Q: The target is an HTH GntR-type domain-containing protein from Bacillota: MPKYKKIADKIRDKIMTHEYPIGTKLPYEYVLCVNYHCNKETMKKALDILVKEGLIIRRRGAGTFIKDISLDDKPNSIFNRSLTKRFETSKVSSDVIEFEVIPCDEFLAGKLQIEIGDFVYHIIRNRYVDGKPYLIDISYIPLNQIPNLKIQILKGSIYDYISKELNLKLQSCHISISSALSTSLEQDFLGLKENEPYIQEEQVAYLSNNTIFEYTLSRYHYAHYEFQTIFVNG

The starting design is a 71-residue minibinder: MRRRRRYSREEIKRILESVEKRLEKRGGPKAKQALKILRGLMKEFKEEPDEDSLEILARMARRLLAIAESD

Computed backbone of the complex, before any changes:
């Protein structure tokens, strides 16, 4: 293992154990070199690894700081996309507007990678946080992947049912974001006016065995939608 | 989707039981799959769900029958 990589590991451990507190300034590079018994070039390489990993940030003229990851609050993973993971469970409620079984058409067969005619749950839920409308979910779930959905499950977290009751492992979620003018659905349930837009997340979600278990359109009031991410050059 | 008519709990029970009987009589792979789903709905019905949930159960039961009879 290269020395700079070993030093990066040691600094990372101190960040993770809060020996270097979140949001504080790292010691100056020359102090780090003394403490870790290395030259400047080695320490620069070690710190560059930690910058690439998003653990520290350089502020021009001010130094190197432990990144305050609490500003992002939640990891960008499929486990944390459910409302009950983003908010306290007691604050989330749902009204089930539609819950039916339909035969899969050609469009859904393409989205879900199943056969035309296979049974699919079609679910529309109005989701609330703190008693206020938050989003409308329009979900399509193949019965072959997720059996025995019930209205009580739909009033809570479908992802919790999948992970905890069915013991299935979620792998990834592929998301597309778009907007459109409201229809009667969003006007009735999100309080949008006729000429106001909704923001839509179109999602395809995968199990660890690479099968698709859900195709969902999540529609938000435009005023309350925010999406943040970090693109990192390698 | 618009509601057509509210049904009493007893009317919904009769709808569920009627759909079960017709799916059993029809047979075949789609009817067998529909019957498994229906029996899950019948268990949920016995848990005494609220009026809106009862209407959803009745609509799904009729949908399952229509799908099984369409070929």
């Amino acid at each position: 293992m290269p020395k700079y990589k070993k030093i990066a590991d040691k600094i990372r451990d101190k960040i993770m154990t809060h020996e270097y507190p979140i949001g504080t300034k790292l010691p100056y590079e020359y102090v780090l070199c003394v403490n870790y018994h290395c030259n400047k070039e080695t320490m620069k390489k070690a710190l560059d690894i930690l910058v690439k990993e998003g653990l520290i940030i350089r502020r021009r003229g001010a130094g190197t700081f432990i990144k305050d990851i609490s500003l992002d609050d939640k990891p960008n993973s499929i486990f944390n996309r459910s409302l009950t993971k983003r908010f306290e469970t007691s604050k989330v409620s749902s009204d089930v507007i539609e819950f039916e079984v339909i035969p899969c058409d050609e469009f859904l067969a393409g989205k879900l990678q199943i056969e035309i005619g296979d049974f699919v749950y079609h679910i529309i839920r109005n989701r609330y946080v703190d008693g206020k409308p938050y989003l409308i979910d329009i979900s399509y779930i193949p019965l072959n992947q997720i059996p025995n959905l019930k209205i009580q499950i739909l009033k809570g977290s479908i992802y919790d049912y999948i992970s905890k009751e069915l013991n299935l492992k979620l792998q990834s979620c592929h998301i597309s974001i778009s907007s459109a003018l409201s229809t009667s659905l969003e006007q009735d349930f999100l309080g949008l006016k006729e000429n106001e837009p909704y923001i839509q997340e179109e999602q395809v979600a995968y199990l660890s065995n690479n099968t698709i278990f859900e195709y969902t359109l999540s529609r938000y009031h435009y005023a309350h939608y925010e999406f943040q991410t970090i693109f990192v050059n390698g | 989707m618009r509601r057509r008519r509210r049904y009493s709990r007893e009317e919904i029970k009769r709808i569920l039981e009627s759909v079960e009987k017709r799916l059993e009589k029809r047979g075949g792979p789609k009817a067998k799959q529909a019957l498994k789903i229906l029996r899950g709905l019948m268990k949920e019905f016995k848990e005494e769900p609220d009026e809106d949930s009862l209407e959803i159960l009745a609509r799904m039961a009729r949908r399952l029958l229509a799908i099984a009879e369409s070929d």

Where do they meet?

A: The binder's second and third helices lie against target strands bearing Val96, Phe99, Val101 and Phe119, and reach a neighboring stretch with Lys150, Ile151, Gln152 and Lys155. All structures and binding outcomes here come from computer prediction, not from measurement.

Q: The first round changes methionine 60 to tyrosine in the binder's third helix. The methionine rests on the target's Phe99, Glu100 and Val101. What happens?

A: The ranking hardly moves, so the starting design stays. Tyr60 covers the same residues, while binder Leu64 loses target Val101. The ring apparently fits without adding anything.

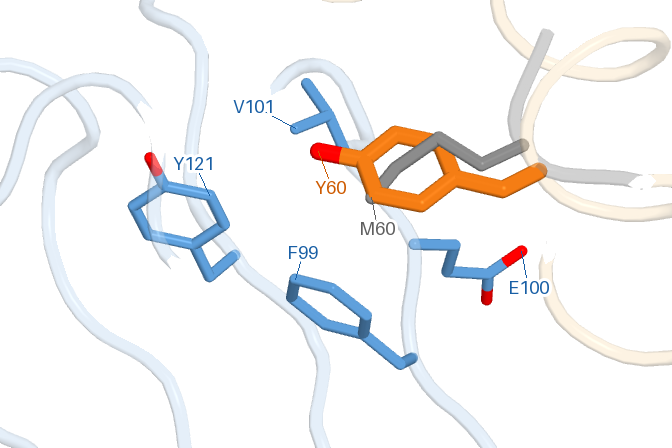
Methionine 60 to tyrosine beside target Phe99, Glu100 and Val101, with the old side chain gray, the new one orange and target residues blue. Only one of the repeated predictions is pictured each time, with dashes for its possible hydrogen bonds; the description keeps to bonds found in a majority of the models.

Q: What about isoleucine 37 to valine, in the second helix? The isoleucine touches target Val101, Phe119 and Leu143.

A: The predicted effect is positive, making this the best design so far. The smaller Val37 keeps only Leu143, so the contacts do not explain the gain.

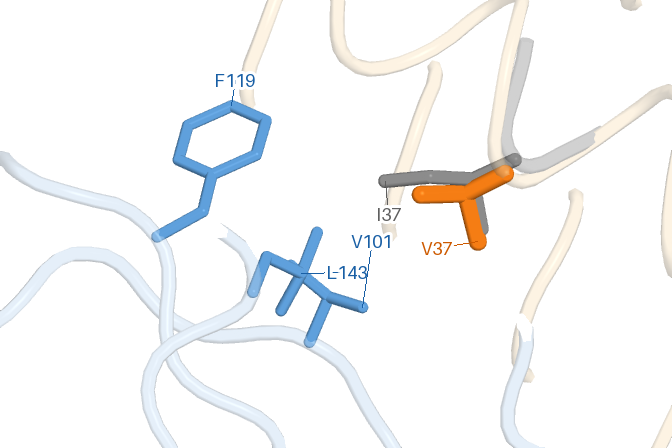
Isoleucine 37 to valine, with target Val101, Phe119 and Leu143.

Q: Next is glutamine 33 to phenylalanine, a turn earlier. The glutamine lies against target Phe119 and hydrogen-bonds to Asn144.

A: This ranks lower and is dropped. Phe33 reaches Val101, Phe119 and Leu143 but cannot make the hydrogen bond, and binder Ile67 loses target Pro103. The bulky ring may nudge the helices out of their preferred seating.

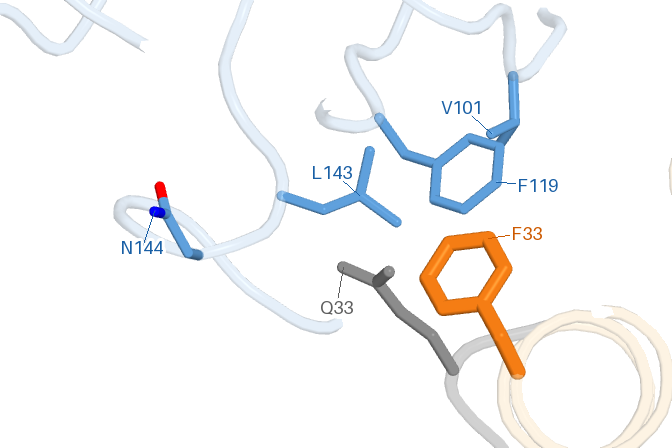
Glutamine 33 to phenylalanine, with target Val101, Phe119, Leu143 and Asn144.

Q: How about glycine 40 to threonine in the second helix, with aspartate 71 to methionine at the chain's end? Neither old residue touches the target consistently.

A: The pair is predicted to boost binding, and both carry forward. Thr40 hydrogen-bonds to target Asn148 and leans on Lys150, while Met71 meets Phe119. Binder Lys30 also gains a hydrogen bond to the target's Gly117 backbone. Extending the interface probably helps, though neither replacement can claim the credit alone.

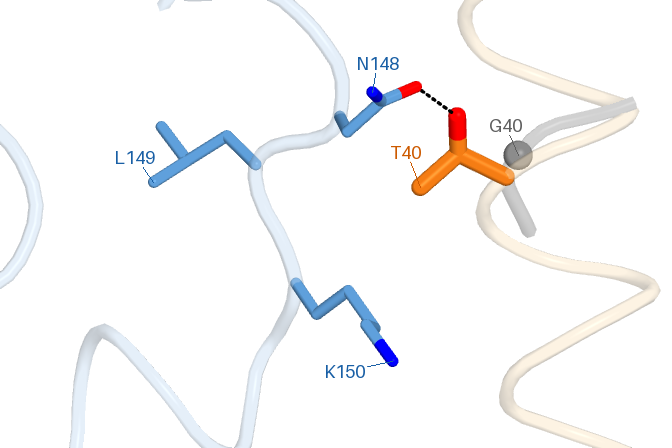
Glycine 40 to threonine, with target Asn148, Leu149 and Lys150.

Q: Now come methionine 1 to glycine, lysine 36 to glutamine, isoleucine 56 to leucine and leucine 57 to isoleucine. Met1 has no lasting contact, and Lys36 grazes target Pro147. In the third helix, Ile56 touches target Val96, Phe99 and Ile151, and Leu57 touches Ile151.

A: The set ranks higher and becomes the best design so far. Gly1 stays free, Gln36 brushes Asn148, Leu56 keeps Val96 and Ile151, and Ile57 keeps Ile151. Binder Met60 adds target Tyr121. A better hydrophobic fit is plausible, but these small shifts give no clear cause.

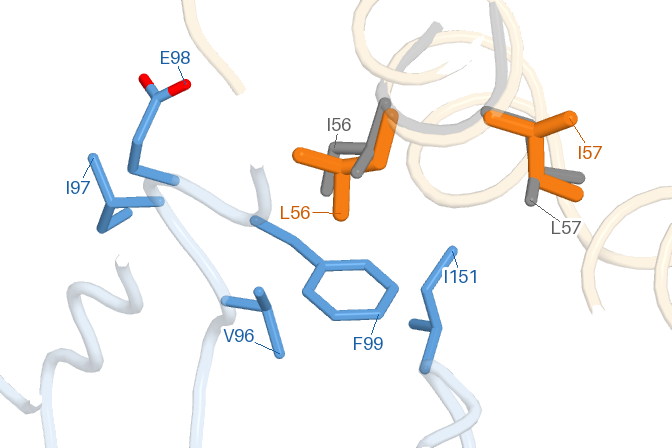
Isoleucine 56 to leucine and leucine 57 to isoleucine, with target Val96, Phe99 and Ile151.

Q: What follows from valine 19 to alanine, lysine 43 to glutamate and alanine 68 to valine? They sit in the first, second and third helices respectively, none in regular contact with the target.

A: Their predicted effect is positive, and all are kept. Glu43 forms a salt bridge with target Lys150, Val68 touches Phe119, and Ala19 stays off the interface. Turning a like charge near Lys150 into an opposite one may help, as may more nonpolar cover for Phe119, but the effects cannot be separated.

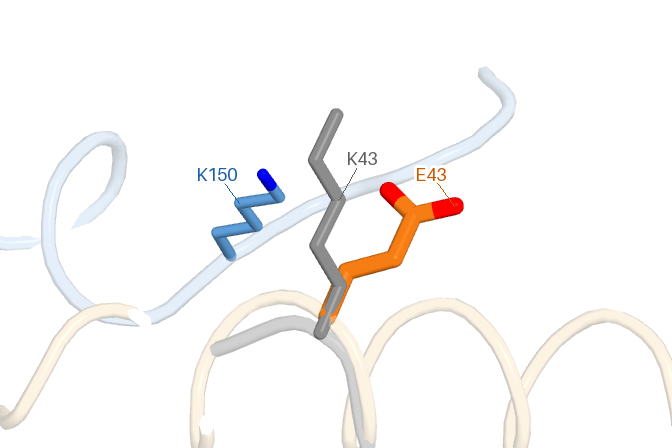
Lysine 43 to glutamate, with target Lys150.

Q: And methionine 60 to leucine? The methionine now spans target Phe99, Glu100, Val101 and Tyr121.

A: Predicted binding is about the same, and methionine stays. Leu60 holds only Phe99 and Glu100, suggesting that the longer reach is dispensable.

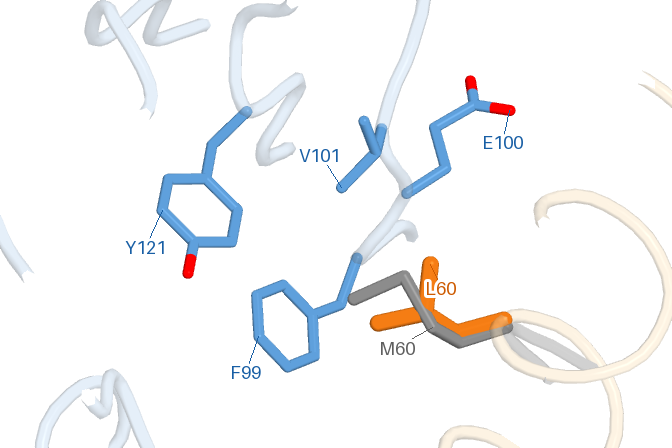
Methionine 60 to leucine, with target Phe99, Glu100, Val101 and Tyr121.

Q: The next round has threonine 40 to tyrosine, glutamate 43 to tryptophan and serine 53 to tyrosine. Thr40 bonds to target Asn148, and Glu43 pairs with Lys150. Ser53, in the third helix, touches Ile151 and hydrogen-bonds to Lys155.

A: The design ranks far lower and is discarded. Tyr40 touches Asn148 without the hydrogen bond, and Trp43 finds no partner. Tyr53 bonds to Asp95 and the Val96 backbone instead of Lys155. Binder Glu47 and Asp50 lose their salt bridges to Lys150 and Lys155, although Glu48 picks up Lys155. Together, the large rings seem to disrupt this polar network.

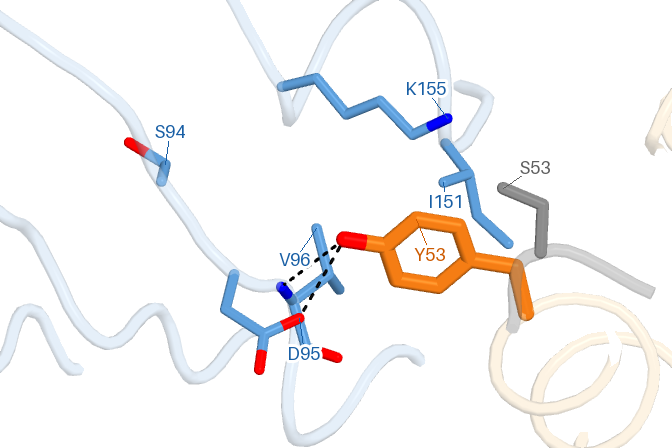
Serine 53 to tyrosine, with target Asp95, Val96, Ile151 and Lys155.

Q: What of glutamate 44 to leucine with isoleucine 57 to methionine? Glu44, in the second helix, lies against target Lys150 and Ile151 and hydrogen-bonds to the backbone of Ile151 and Gln152. Ile57 touches Ile151.

A: These are predicted to diminish binding sharply, so neither is kept. Leu44 touches only Lys150, and Met57 leaves the target. Leucine's side chain cannot accept backbone hydrogen bonds, a likely cost, though losing the contact at 57 may matter too.

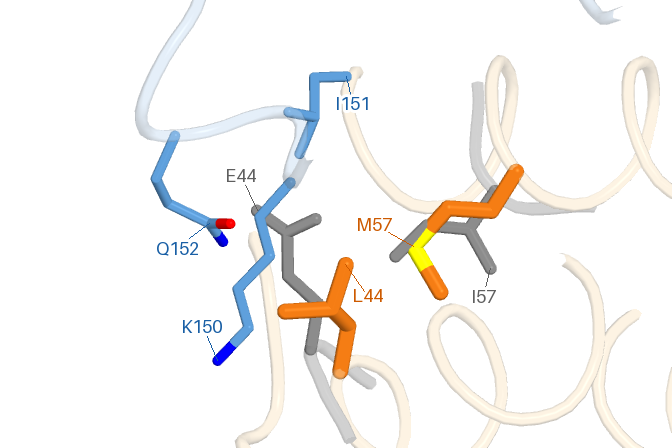
Glutamate 44 to leucine and isoleucine 57 to methionine, with target Lys150, Ile151 and Gln152.

Q: Take glutamate 47 to tryptophan, further along the second helix. The glutamate forms a salt bridge with target Lys150.

A: The predicted effect is neutral, and glutamate remains. Trp47 lies against Lys150, and binder Glu43 also loses its bridge to that lysine. Either the bridges contribute little, or new contacts compensate, including binder Val37 with target Tyr121 and Leu41 with Phe99.

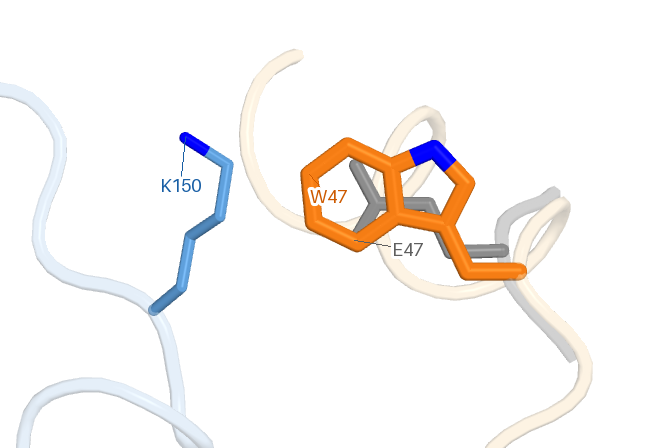
Glutamate 47 to tryptophan, with target Lys150.

Q: How does glutamate 44 to glutamine fare, given the glutamate's bonds to the target backbone at Ile151 and Gln152?

A: It ranks level with the best design so far, which stands. Gln44 still touches Lys150 and bonds to the Ile151 backbone, though not to Gln152. A hydrogen-bond acceptor of this length seems sufficient, even without charge.

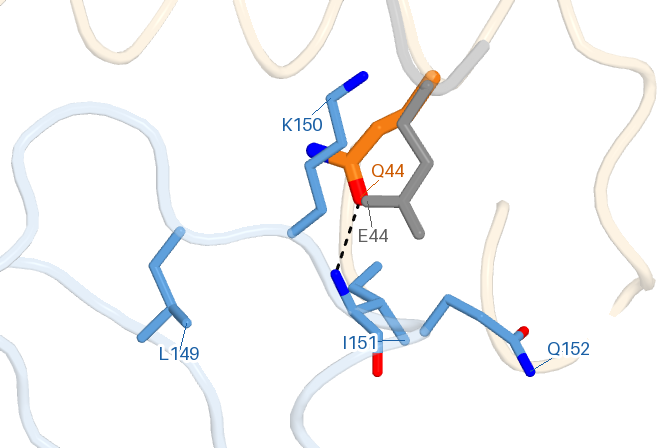
Glutamate 44 to glutamine, with target Lys150, Ile151 and Gln152.

Q: And methionine 60 to alanine, where the methionine covers target Phe99, Glu100, Val101 and Tyr121?

A: Again the ranking is essentially unchanged, and methionine stays. Ala60 touches only Phe99, and binder Ser53 and Ile57 slip off target Ile151. With tyrosine, leucine and alanine all tolerated, position 60 seems less important than its broad contact suggests.

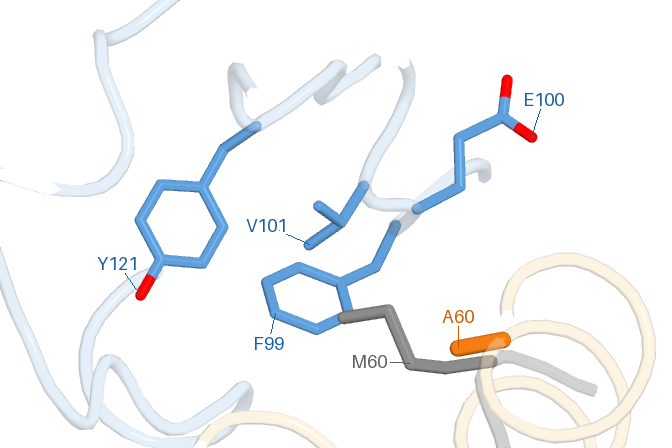
Methionine 60 to alanine, with target Phe99, Glu100, Val101 and Tyr121.

Q: What about glutamate 44 to arginine, at that same backbone-bonding spot beside target Lys150, Ile151 and Gln152?

A: The predicted effect is strongly negative, and it is rejected. The binder cannot be placed reliably, so its contacts are unknown. Arginine donates hydrogen bonds where an acceptor seems needed, and its positive charge probably clashes with Lys150.

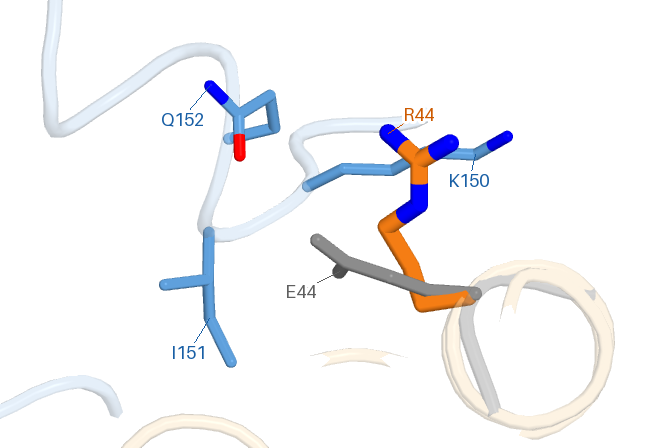
Glutamate 44 to arginine, laid onto the earlier design's pose, with target Lys150, Ile151 and Gln152.

Q: Another round combines lysine 30 to arginine, threonine 40 to isoleucine, isoleucine 57 to asparagine and leucine 56 to phenylalanine. Lys30, in the second helix, bonds to the target's Gly117 backbone and touches Phe119. Thr40 bonds to Asn148, Ile57 touches Ile151, and Leu56 touches Val96 and Ile151.

A: It ranks much lower and is set aside. Arg30 adds a salt bridge to Asp118, and Phe56 spreads along Val96 to Phe99. However, Ile40 cannot bond to Asn148, Asn57 leaves Ile151, and binder Glu44 loses its hold on Ile151. The losses in that region plausibly outweigh the added contacts.

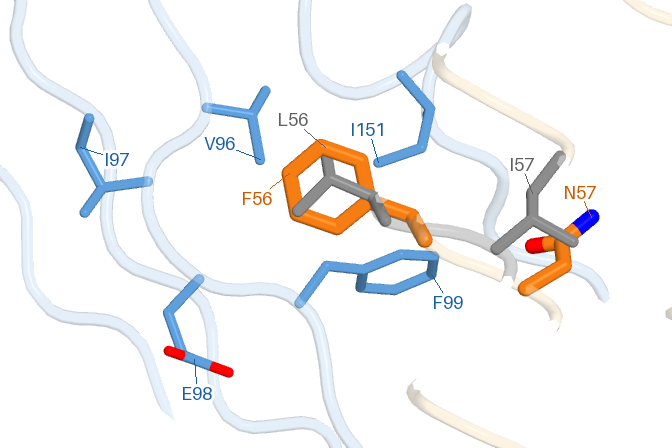
Leucine 56 to phenylalanine and isoleucine 57 to asparagine, with target Val96, Ile97, Glu98, Phe99 and Ile151.

Q: Next are threonine 40 to methionine and isoleucine 67 to leucine. Thr40 bonds to target Asn148 and touches Lys150, while Ile67, in the third helix, meets Pro103 and Phe119.

A: Predicted binding holds steady, and neither is adopted. Met40 touches Asn148 and Lys150 without a hydrogen bond, Leu67 adds Val101, and binder Glu43 loses its salt bridge. The threonine's bond therefore looks replaceable, at least in this pairing.

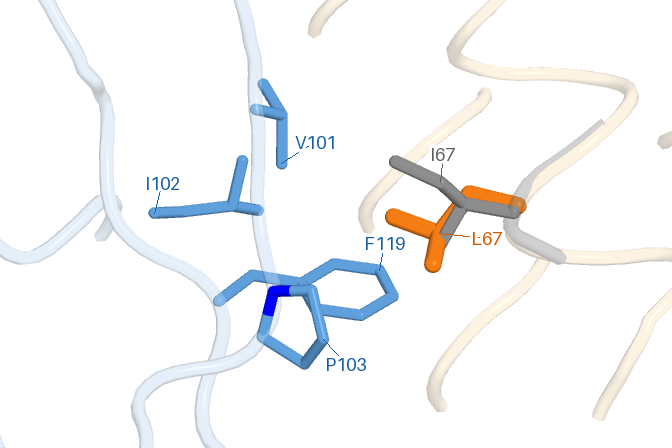
Isoleucine 67 to leucine, with target Val101, Pro103 and Phe119.

Q: What happens with leucine 41 to phenylalanine and glutamate 44 to aspartate? Leu41, in the second helix, only skims target Phe99, and Glu44 bonds to the Ile151 and Gln152 backbone.

A: The pair is predicted to diminish binding and is dropped. Phe41 rests on Phe99, and Asp44 keeps the bond to Ile151 but not Gln152. Binder Met60 loses target Phe99, Ile67 loses Phe119, and Glu47 loses Lys150. Glutamine gives up the same backbone bond harmlessly, so aspartate's shorter reach or the new ring may be shifting the binder.

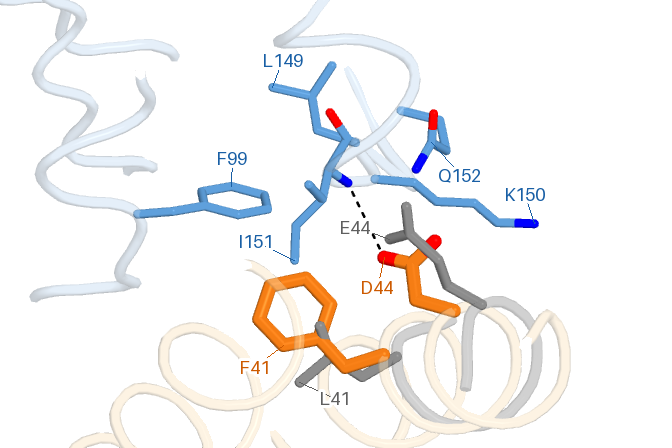
Glutamate 44 to aspartate and leucine 41 to phenylalanine, with target Phe99, Lys150, Ile151 and Gln152.

Q: Consider arginine 5 to proline, isoleucine 15 to valine, alanine 58 to valine and methionine 60 to leucine. Only Met60 engages the target, at Phe99, Glu100, Val101 and Tyr121.

A: The set ranks about equally and is not kept. Leu60 retains all but Tyr121, the others stay off the interface, and binder Glu43 loses its salt bridge. This fits the tolerance already seen at 60.

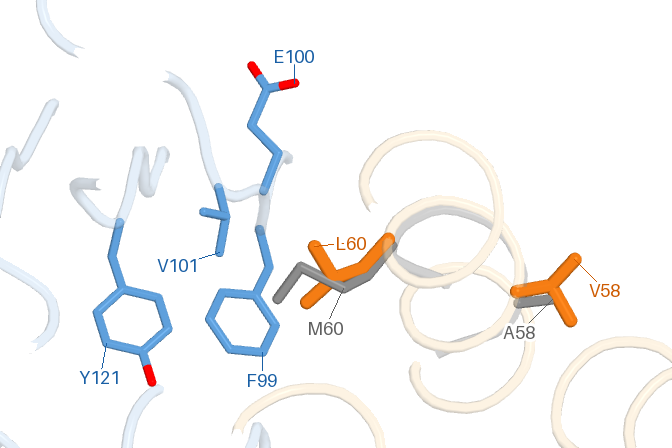
Methionine 60 to leucine and alanine 58 to valine, with target Phe99, Glu100, Val101 and Tyr121.

Q: And glutamate 47 to lysine, arginine 59 to methionine and isoleucine 67 to phenylalanine? Glu47 pairs with target Lys150. Arg59, in the third helix, pairs with Glu98 and bonds to the Ile97 backbone. Ile67 touches Pro103 and Phe119.

A: Together they rank far lower and are rejected. Lys47 has no partner, Met59 lies along Ile97 to Phe99 without polar bonds, and Phe67 keeps the isoleucine's neighbors. Binder Glu43 loses target Lys150, and Glu44 its bond to Gln152. Repulsion from Lys150 and the loss of arginine's bonds are both plausible causes.

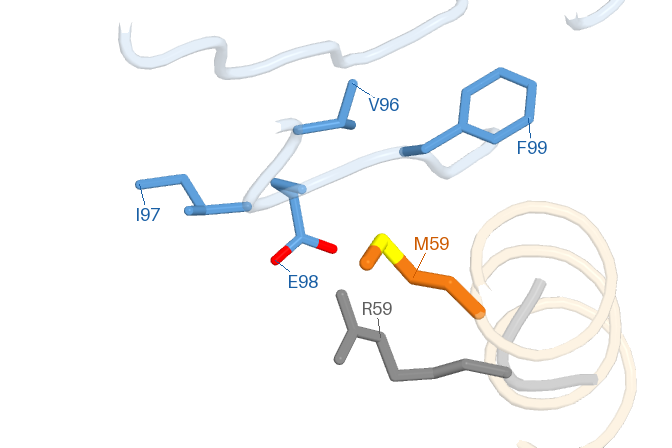
Arginine 59 to methionine, with target Ile97, Glu98 and Phe99.

Q: Which design is best overall?

A: The one from round six, which ranks far higher than the start and has a confidently predicted interface: GRRRRRYSREEIKRILESAEKRLEKRGGPKAKQALQVLRTLMEEFKEEPDEDSLELIARMARRLLAIVESM

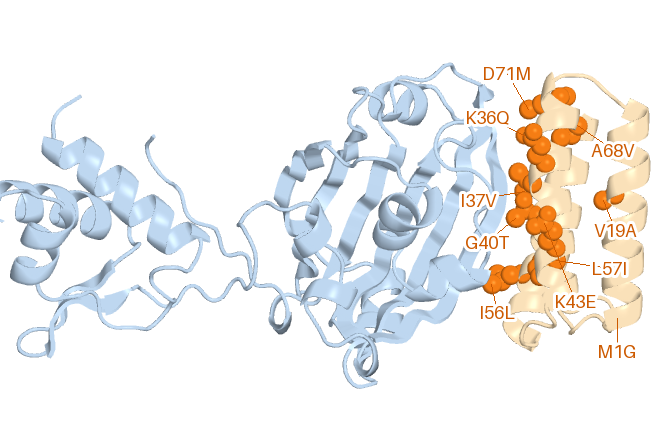
The whole final complex, with the target pale blue, the binder pale orange and side chains that differ from the start as orange spheres.

Q: What does this target want from a binder?

A: The clearest preference in the predictions is at binder position 44: glutamate or glutamine, able to hydrogen-bond to the target backbone at Ile151. They also favor moderate-sized aliphatic residues, with Leu56 and Ile57 against target Ile151, Val37 against Val101 and Leu143, and Ile67, Val68 and Met71 around Phe119. Position 60 accepts a wide range of sizes.

Around these, the favored design places Thr40 by target Asn148, acidic residues at 43, 47 and 50 toward Lys150 and Lys155, and Arg59 and Arg63 toward Glu98 and Glu100. Much of this evidence comes from grouped replacements, and the Lys150 salt bridges can be lost without a lower ranking.

The predictions argue against arginine at 44 and phenylalanine at 33. Less certainly, they disfavor leucine or aspartate at 44, lysine near target Lys150, methionine or asparagine at 57, and large rings at 40, 43 and 53 together. More contact alone does not make a design rank higher.